# Fitting a minibinder to a RelE/ParE family toxin

A tryptophan on the target's first strand is the landmark of this site, lying beside helices that mix hydrophobic side chains with arginines and lysines. The target is a type II toxin-antitoxin system RelE/ParE family toxin from Bacteroidota, and the binder is a 67-residue helical minibinder.

Target sequence: MVVVWSKRARAALRKVHEYIAQESPKNAARVINEIIDTTLELPENPEKYPPDKYKKENDGKWRALEMYHYRVSYRIMPAEIRIVRLRHTSRTPLTY

Starting binder: MSEELKEVLEEALEYIKSSPKYPPGNDEEDVKILFKLFDAGEASDEDPEAVADVIETITLFRKRRRR

Predicted starting complex, target first:
């Protein structure tokens, strides 16, 4: 089982890096690296984090973890963990 | 697989082999390499083997970082 970032999630991750780097390039790098490393642990325990309460009609395979005030949403699939969304937790939560 | 993708994968592999992961002063370079790999995977999204190679390279790269 591997971890795959969707195009939308990769774009969001790049924007998070750019935003933080305006104040601290070192902190931006640390945050990005910790988010990535945390997602790479998911194949060992895909259900470690709770179902994503913002996912409509969630069959229990759509999960979210929160770190550094970011919510990382992922989907458990047979061969991969797919990172589908990255949002700051202070933004209005949107359903999807 | 394009020559550009091969060069990115080889650059990442050489960085993995030659880079000490501790002390953690390489955080910024690790992020640069990560985004290069993301871009290479996106440019090659019509070639499943190329995409798989990128994902595998990211996985290897990040495992070494944690040691």
């Amino acid at each position: 089982m591997v971890v795959v970032w969707s195009k939308r999630a990769r774009a969001a991750l790049r924007k998070v890096h750019e935003y933080i780097a305006q104040e601290s390039p070192k902190n931006a790098a640390r945050v990005i690296n910790e988010i990535i490393d945390t997602t790479l642990e998911l194949p060992e325990n895909p259900e470690k984090y709770p179902p994503d309460k913002y996912k409509k009609e969630n069959d229990g395979k759509w999960r979210a973890l929160e770190m550094y005030h970011y919510r990382v949403s992922y989907r458990i699939m047979p061969a991969e963990i797919r990172i589908v969304r990255l949002r700051h937790t202070s933004r209005t939560p949107l359903t999807y | 697989m394009s020559e550009e993708l091969k060069e990115v994968l080889e650059e990442a592999l050489e960085y993995i082999k030659s880079s000490p992961k501790y002390p953690p002063g390489n955080d910024e370079e690790d992020v640069k390499i990560l985004f290069k790999l993301f871009d290479a995977g996106e440019a090659s999204d019509e070639d499943p083997e190329a995409v798989a190679d990128v994902i595998e390279t990211i996985t290897l790269f990040r495992k070494r970082r944690r040691r």

Nobody has measured binding here, and every structure and outcome is a computed prediction. Each design adds substitutions to the best binder so far, called the reference. Substitutions always refer to the binder.

## Design 1: D27G and F35L

In this variant, the binder's predicted hold on the target is far weaker. Both positions are in helix 2, where the D27 backbone hydrogen bonds to target N33 and F35 rests against target L13, R14 and H17. The variant cannot be placed reliably, so its contacts are unknown. Glycine may loosen the helix, and leucine may cover the patch less fully than a ring.

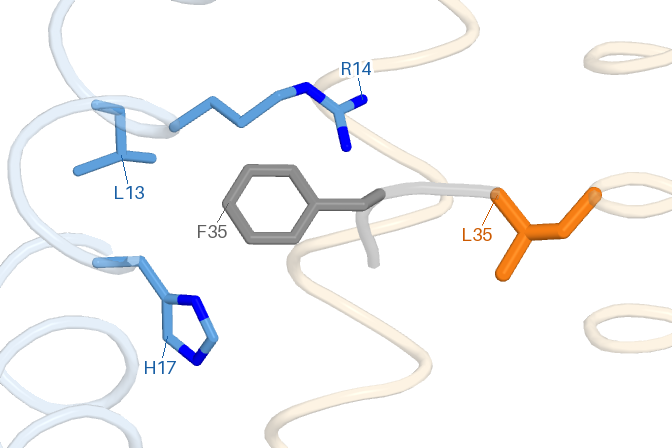
F35L overlaid on the earlier pose, with the old side chain gray, the new one orange, and target L13, R14 and H17 blue. Dashes in these pictures mark polar contacts in a single prediction; the discussion ignores those that don't recur across predictions.

## Design 2: D27T and R65K

The model reports severely impaired binding for this pair. In the reference, D27 bonds to target N33, while R65 in helix 3 lies against N33 and forms a salt bridge with target D37. No dependable pose emerges. Threonine is a mediocre helix former and lysine lacks arginine's broad hydrogen-bonding head, so either could contribute.

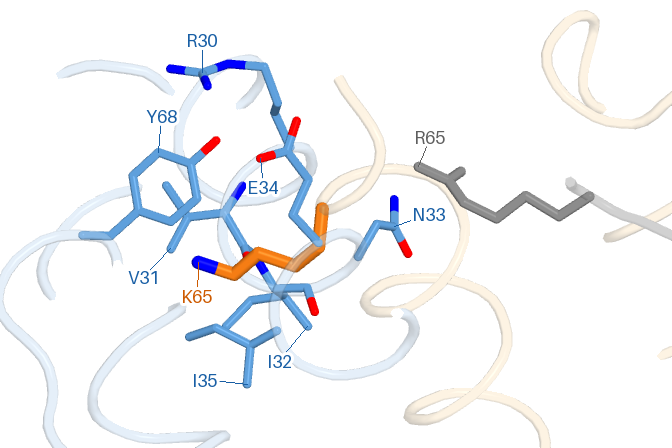
R65K overlaid on the earlier pose, with target residues including R30, I32 and N33.

## Design 3: D27G and R65H

These substitutions yield a binder expected to grip the target less firmly than the reference. G27 keeps the backbone hydrogen bond to target N33, which needs no side chain. The shorter, mostly neutral H65 gives up arginine's contacts with target N33 and D37. The pose also shifts, and binder E42 and I55 lose their packing against target K7 and V2, respectively. The lost salt bridge to D37 is one plausible cost, and glycine's flexibility another.

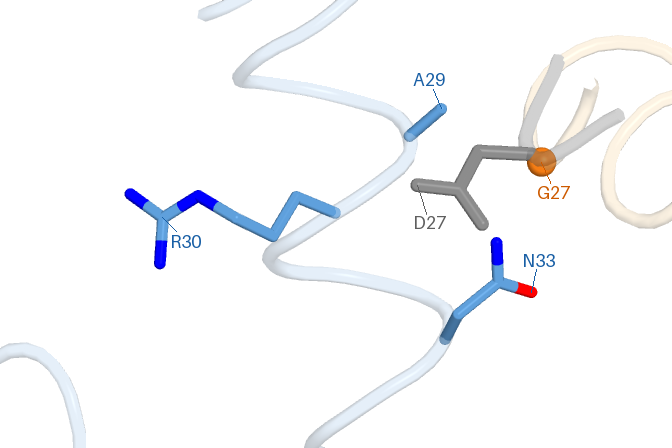
D27G with target A29, R30 and N33.

## Design 4: F35N and I55Q

With these on the binder, predicted binding is sharply down. F35 normally covers target L13, R14 and H17, and I55 in helix 3 meets V2 and V4 on the target's strand. The variant has no trustworthy pose, but polar amides are probably poor replacements on surfaces that offer so much nonpolar contact.

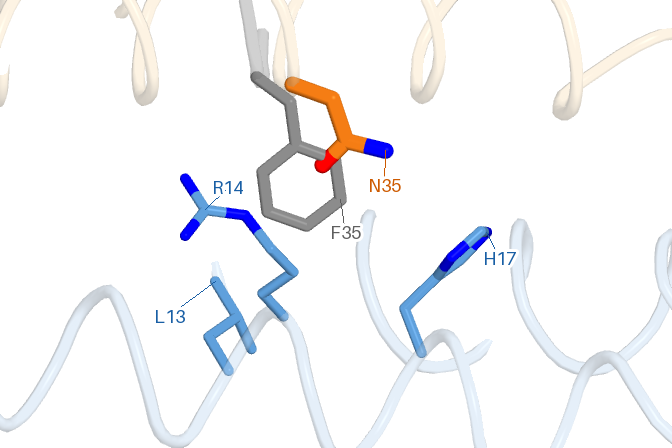
F35N with target L13, R14 and H17.

## Design 5: F38Q and R66Y

The prediction places this pair far below the reference. There, F38 in helix 2 leans on the landmark tryptophan, target W5, and on R10, while R66 in helix 3 lies against the target's acidic D37 and E41. The new arrangement is uncertain. Removing either the ring beside W5 or the positive charge beside the acids could be costly.

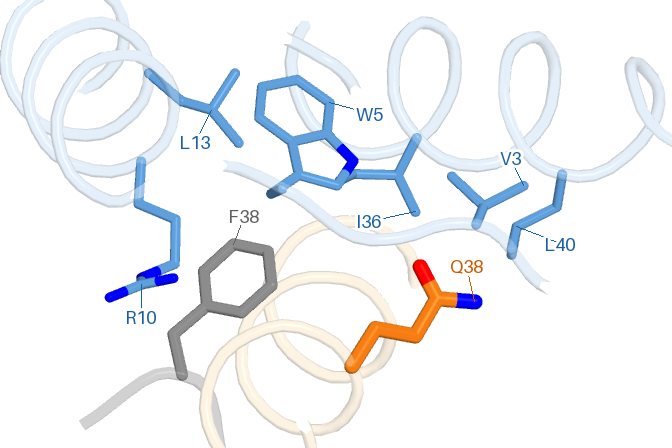
F38Q overlaid on the earlier pose, with target residues including W5, R10, L13 and I36.

## Design 6: E28K and L34R

This variant is predicted to bind much worse. In helix 2 of the reference, E28 touches target P25 and A29 and hydrogen bonds to the K26 backbone, while L34 meets target I36. The model settles on no convincing pose. Extra positive charge likely suits this basic region poorly, especially where it replaces a hydrophobic contact.

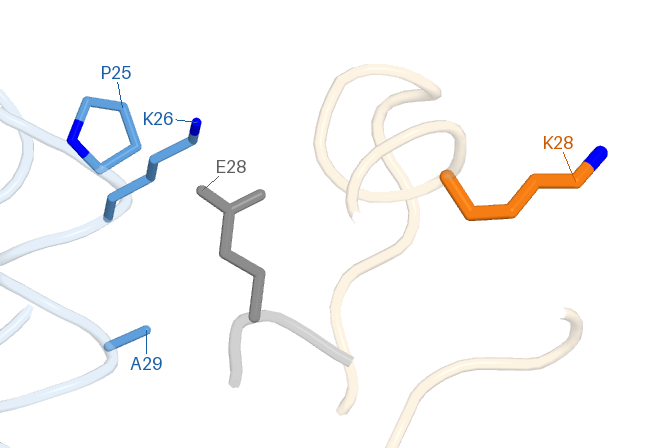
E28K overlaid on the earlier pose, with target P25, K26 and A29.

## Design 7: D30V and F35L

In this variant, the modelled hold on the target is much weaker. Position 30 in helix 2 only grazes target N33, before and after. L35 still reaches target R14 and H17 but misses L13.

The binder shifts, bringing its F38, T59 and K63 against target L13, L40 and D37, respectively. Meanwhile, binder E42 loses its salt bridges to target K7 and R10, and I55 leaves target V2. The smaller leucine may prompt this rearrangement, although D30V cannot be excluded.

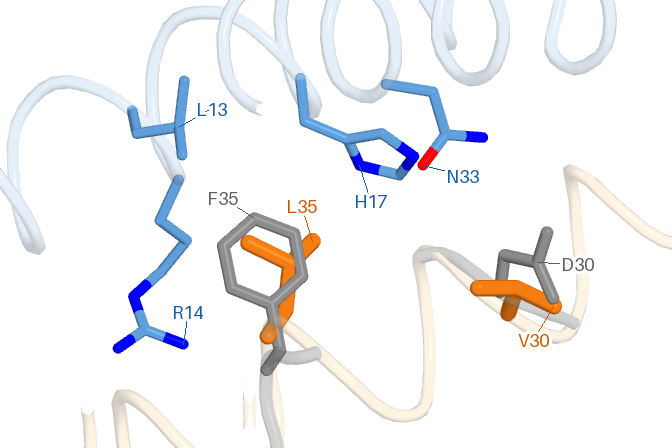
F35L and D30V with target L13, R14, H17 and N33.

## Design 8: G41I and E42G

The model reports improved binding for this pair, in the loop between helices 2 and 3. G41 has no lasting target contact, whereas I41 settles against target R10. G42 merely brushes R10, surrendering glutamate's salt bridges to target K7 and R10 and its packing against K7.

Arginine has a nonpolar stretch that isoleucine can cover, and glycine may help the loop accommodate it. Both substitutions carry forward into the new reference.

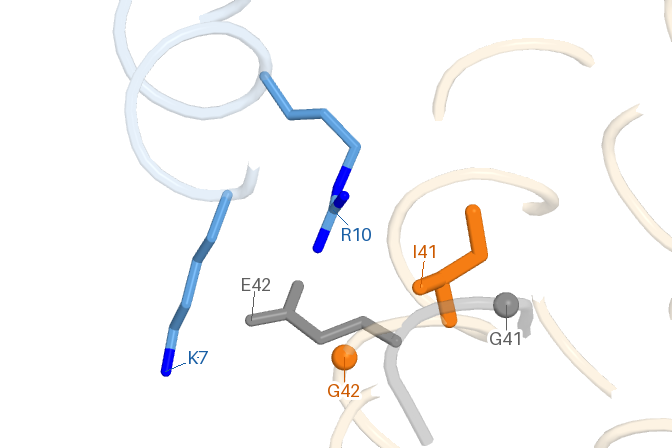
G41I and E42G with target K7 and R10.

## Design 9: F38Y and R66K

These substitutions yield a binder predicted to grip far less firmly. In the reference, F38 sits against target W5 and R10, while R66 now only skims target D37 and E41. No reliable pose is available. Since R66 does little, a poor fit for tyrosine's added hydroxyl is a reasonable suspicion, though it is not tested alone.

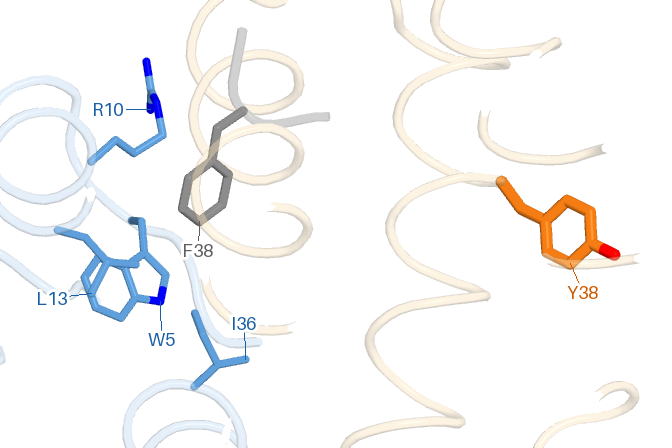
F38Y overlaid on the earlier pose, with target W5, R10, L13 and I36.

## Design 10: E46L and I55T

With these in helix 3, computed binding is steeply down. E46 forms a salt bridge with target R10 in the current reference, and L46 finds no steady partner. T55 contacts target V2 and V3, where isoleucine contacts V2 and V4. Lost charge pairing and a smaller, more polar side chain against the valines could both matter.

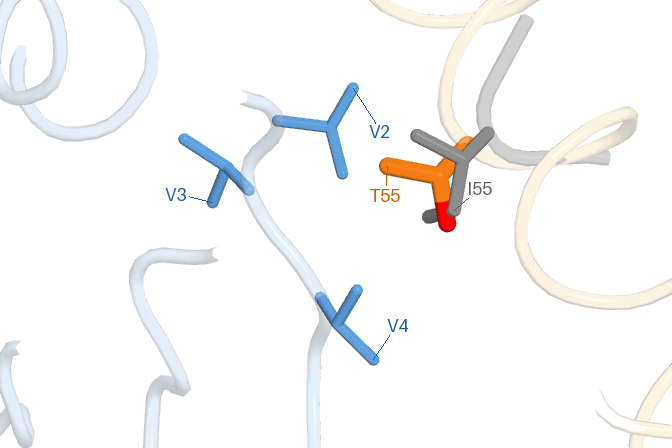
I55T with target V2, V3 and V4.

## Design 11: E46G and R65K

The prediction ranks this pair far beneath the reference. G46 loses the salt bridge to target R10, while position 65 now has no persistent contact as either arginine or lysine. Together with design 10, this suggests that the glutamate is valuable, though glycine might also destabilize helix 3.

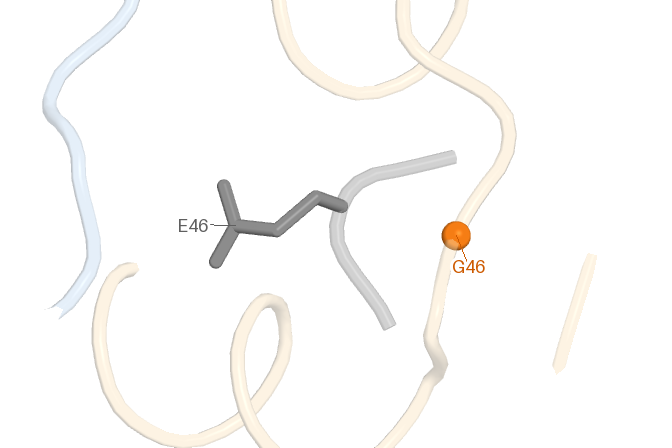
E46G with the old binder overlaid on the new pose and no target residue close enough to draw.

## Design 12: S19N and S44D

This variant is expected to bind far worse. Neither position 19 in helix 1 nor position 44 in the loop engages the target consistently, before or after. Elsewhere, binder F38 gains a backbone hydrogen bond to target R10, D45 gains a salt bridge to the same arginine, and V51 meets target V4. These contacts do not explain the drop.

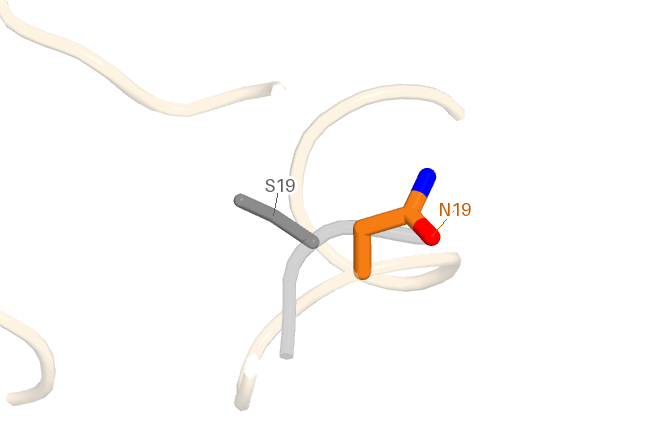
S19N, with no target residue near enough to show.

## Design 13: V31I and F35V

Here the binder's predicted hold is far weaker. In the reference, binder V31 in helix 2 nestles among target H17, A29 and I32, one turn from F35 on target L13, R14 and H17. The variant's placement is unresolved. Isoleucine may crowd the first spot, while valine may leave the second underfilled.

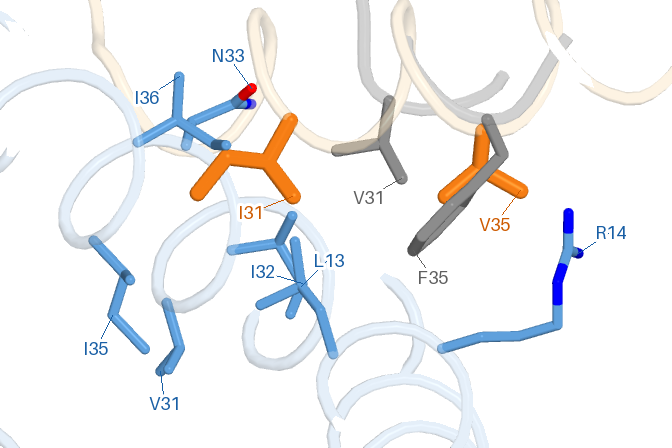
V31I and F35V overlaid on the earlier pose, with target residues including L13, R14, I32 and I36.

## Design 14: A43Y and T59S

Model output for this pair shows improved binding. Neither original residue has a stable target contact. Now Y43 in the loop lies against target K7, and S59 in helix 3 hydrogen bonds to target D37. A ring suits lysine's long chain and a hydroxyl suits a carboxylate, so either may help.

Binder E28, A52 and K63 also gain contact with target K26, V2 and D37, respectively. In exchange, binder V31 leaves target H17, I55 leaves target V2, and R62 loses its bond to the target N33 backbone. Both substitutions join the reference.

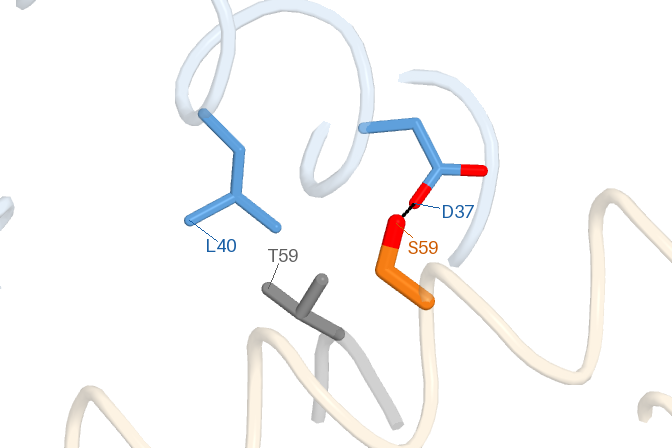
T59S with target D37 and L40, the old binder overlaid on the new pose.

## Design 15: L34P and D45Q

This pair yields a binder modelled to grip much less firmly. In the reference, L34 touches target I36, and D45 in helix 3 forms a salt bridge with target R82. The variant has no credible pose. Proline probably distorts helix 2, and neutral glutamine cannot maintain a charge pair.

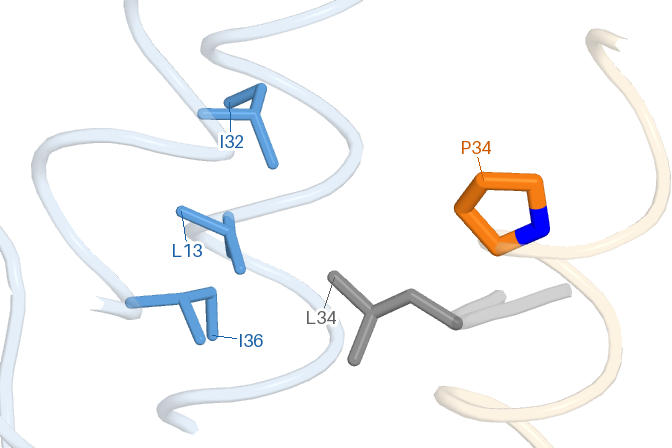
L34P overlaid on the earlier pose, with target L13, I32 and I36.

## Design 16: P48E and E49R

With these in helix 3, predicted binding is up. P48 only brushes target V4, whereas E48 rests against it and forms a salt bridge with target R82, despite the like charge of target E80 nearby. Position 49 just grazes target V2 in both versions. The new bridge is the most visible explanation, but the charge reversal at 49 may contribute. Both are kept in the reference.

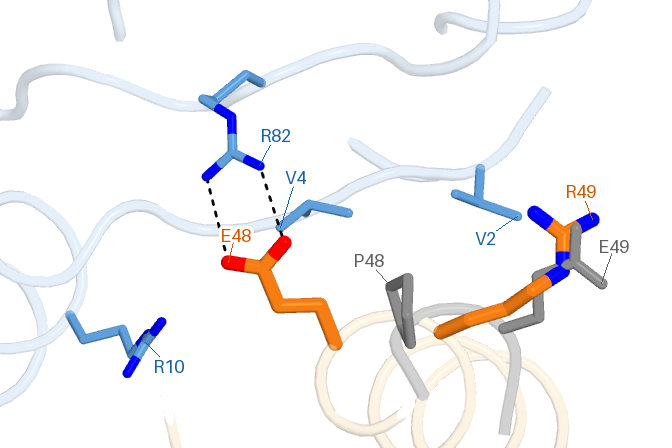
P48E and E49R with target V2, V4, R10 and R82.

## Design 17: I41T and A52M

This variant is predicted to bind about as well as the reference. T41 in the loop loses isoleucine's contact with target R10. In helix 3, M52 stretches across target V3, V4 and W5, where alanine hardly reaches V2 and V3.

Binder F38 also gains contact with target I36, Y43 hydrogen bonds to target R10, and K63 forms a salt bridge with target E41. Binder E48 loses both its bridge to target R82 and its proximity to E80. Gains and losses may cancel, and neither substitution is carried forward.

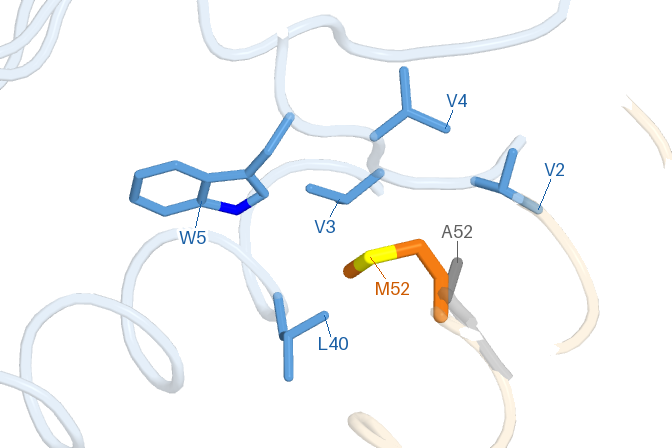
A52M with target V2, V3, V4, W5 and L40.

## What this target wants from a binder

The overall best is design 16, carrying G41I, E42G, A43Y, P48E, E49R and T59S. It is predicted to bind far better than the start, with a confidently modelled interface.

Final binder: MSEELKEVLEEALEYIKSSPKYPPGNDEEDVKILFKLFDAIGYSDEDERAVADVIETISLFRKRRRR

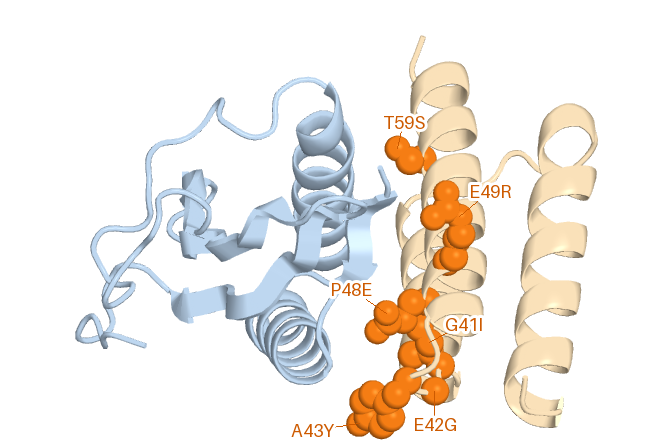
The final complex, with the target pale blue, the binder pale orange, and side chains that differ from the start as orange spheres.

The predictions favor a hydrophobic face on helix 2. Binder V31 meets target H17, A29 and I32, L34 meets I36, F35 covers L13, R14 and H17, and F38 rests on W5 and R10. Acidic residues flank this face, with binder D27 bonding to target N33, E28 lying against K26 and A29, and D39 pairing with R14.

In the loop, they favor bulky side chains against the target's basic residues, with I41 on R10, Y43 on K7 and a glycine between them. In helix 3, they favor complementary polar groups: E48 for target R82, and a small hydroxyl at 59 plus basic R62 and K63 around target D37. Binder E46 and I55 also look worth keeping, although neither is among the final contacts.

The changes to avoid are shrinking either phenylalanine or making it more polar, putting charge or proline at 34, and replacing D27 with glycine or threonine. Because every design changes two residues, these preferences remain inferences about individual positions.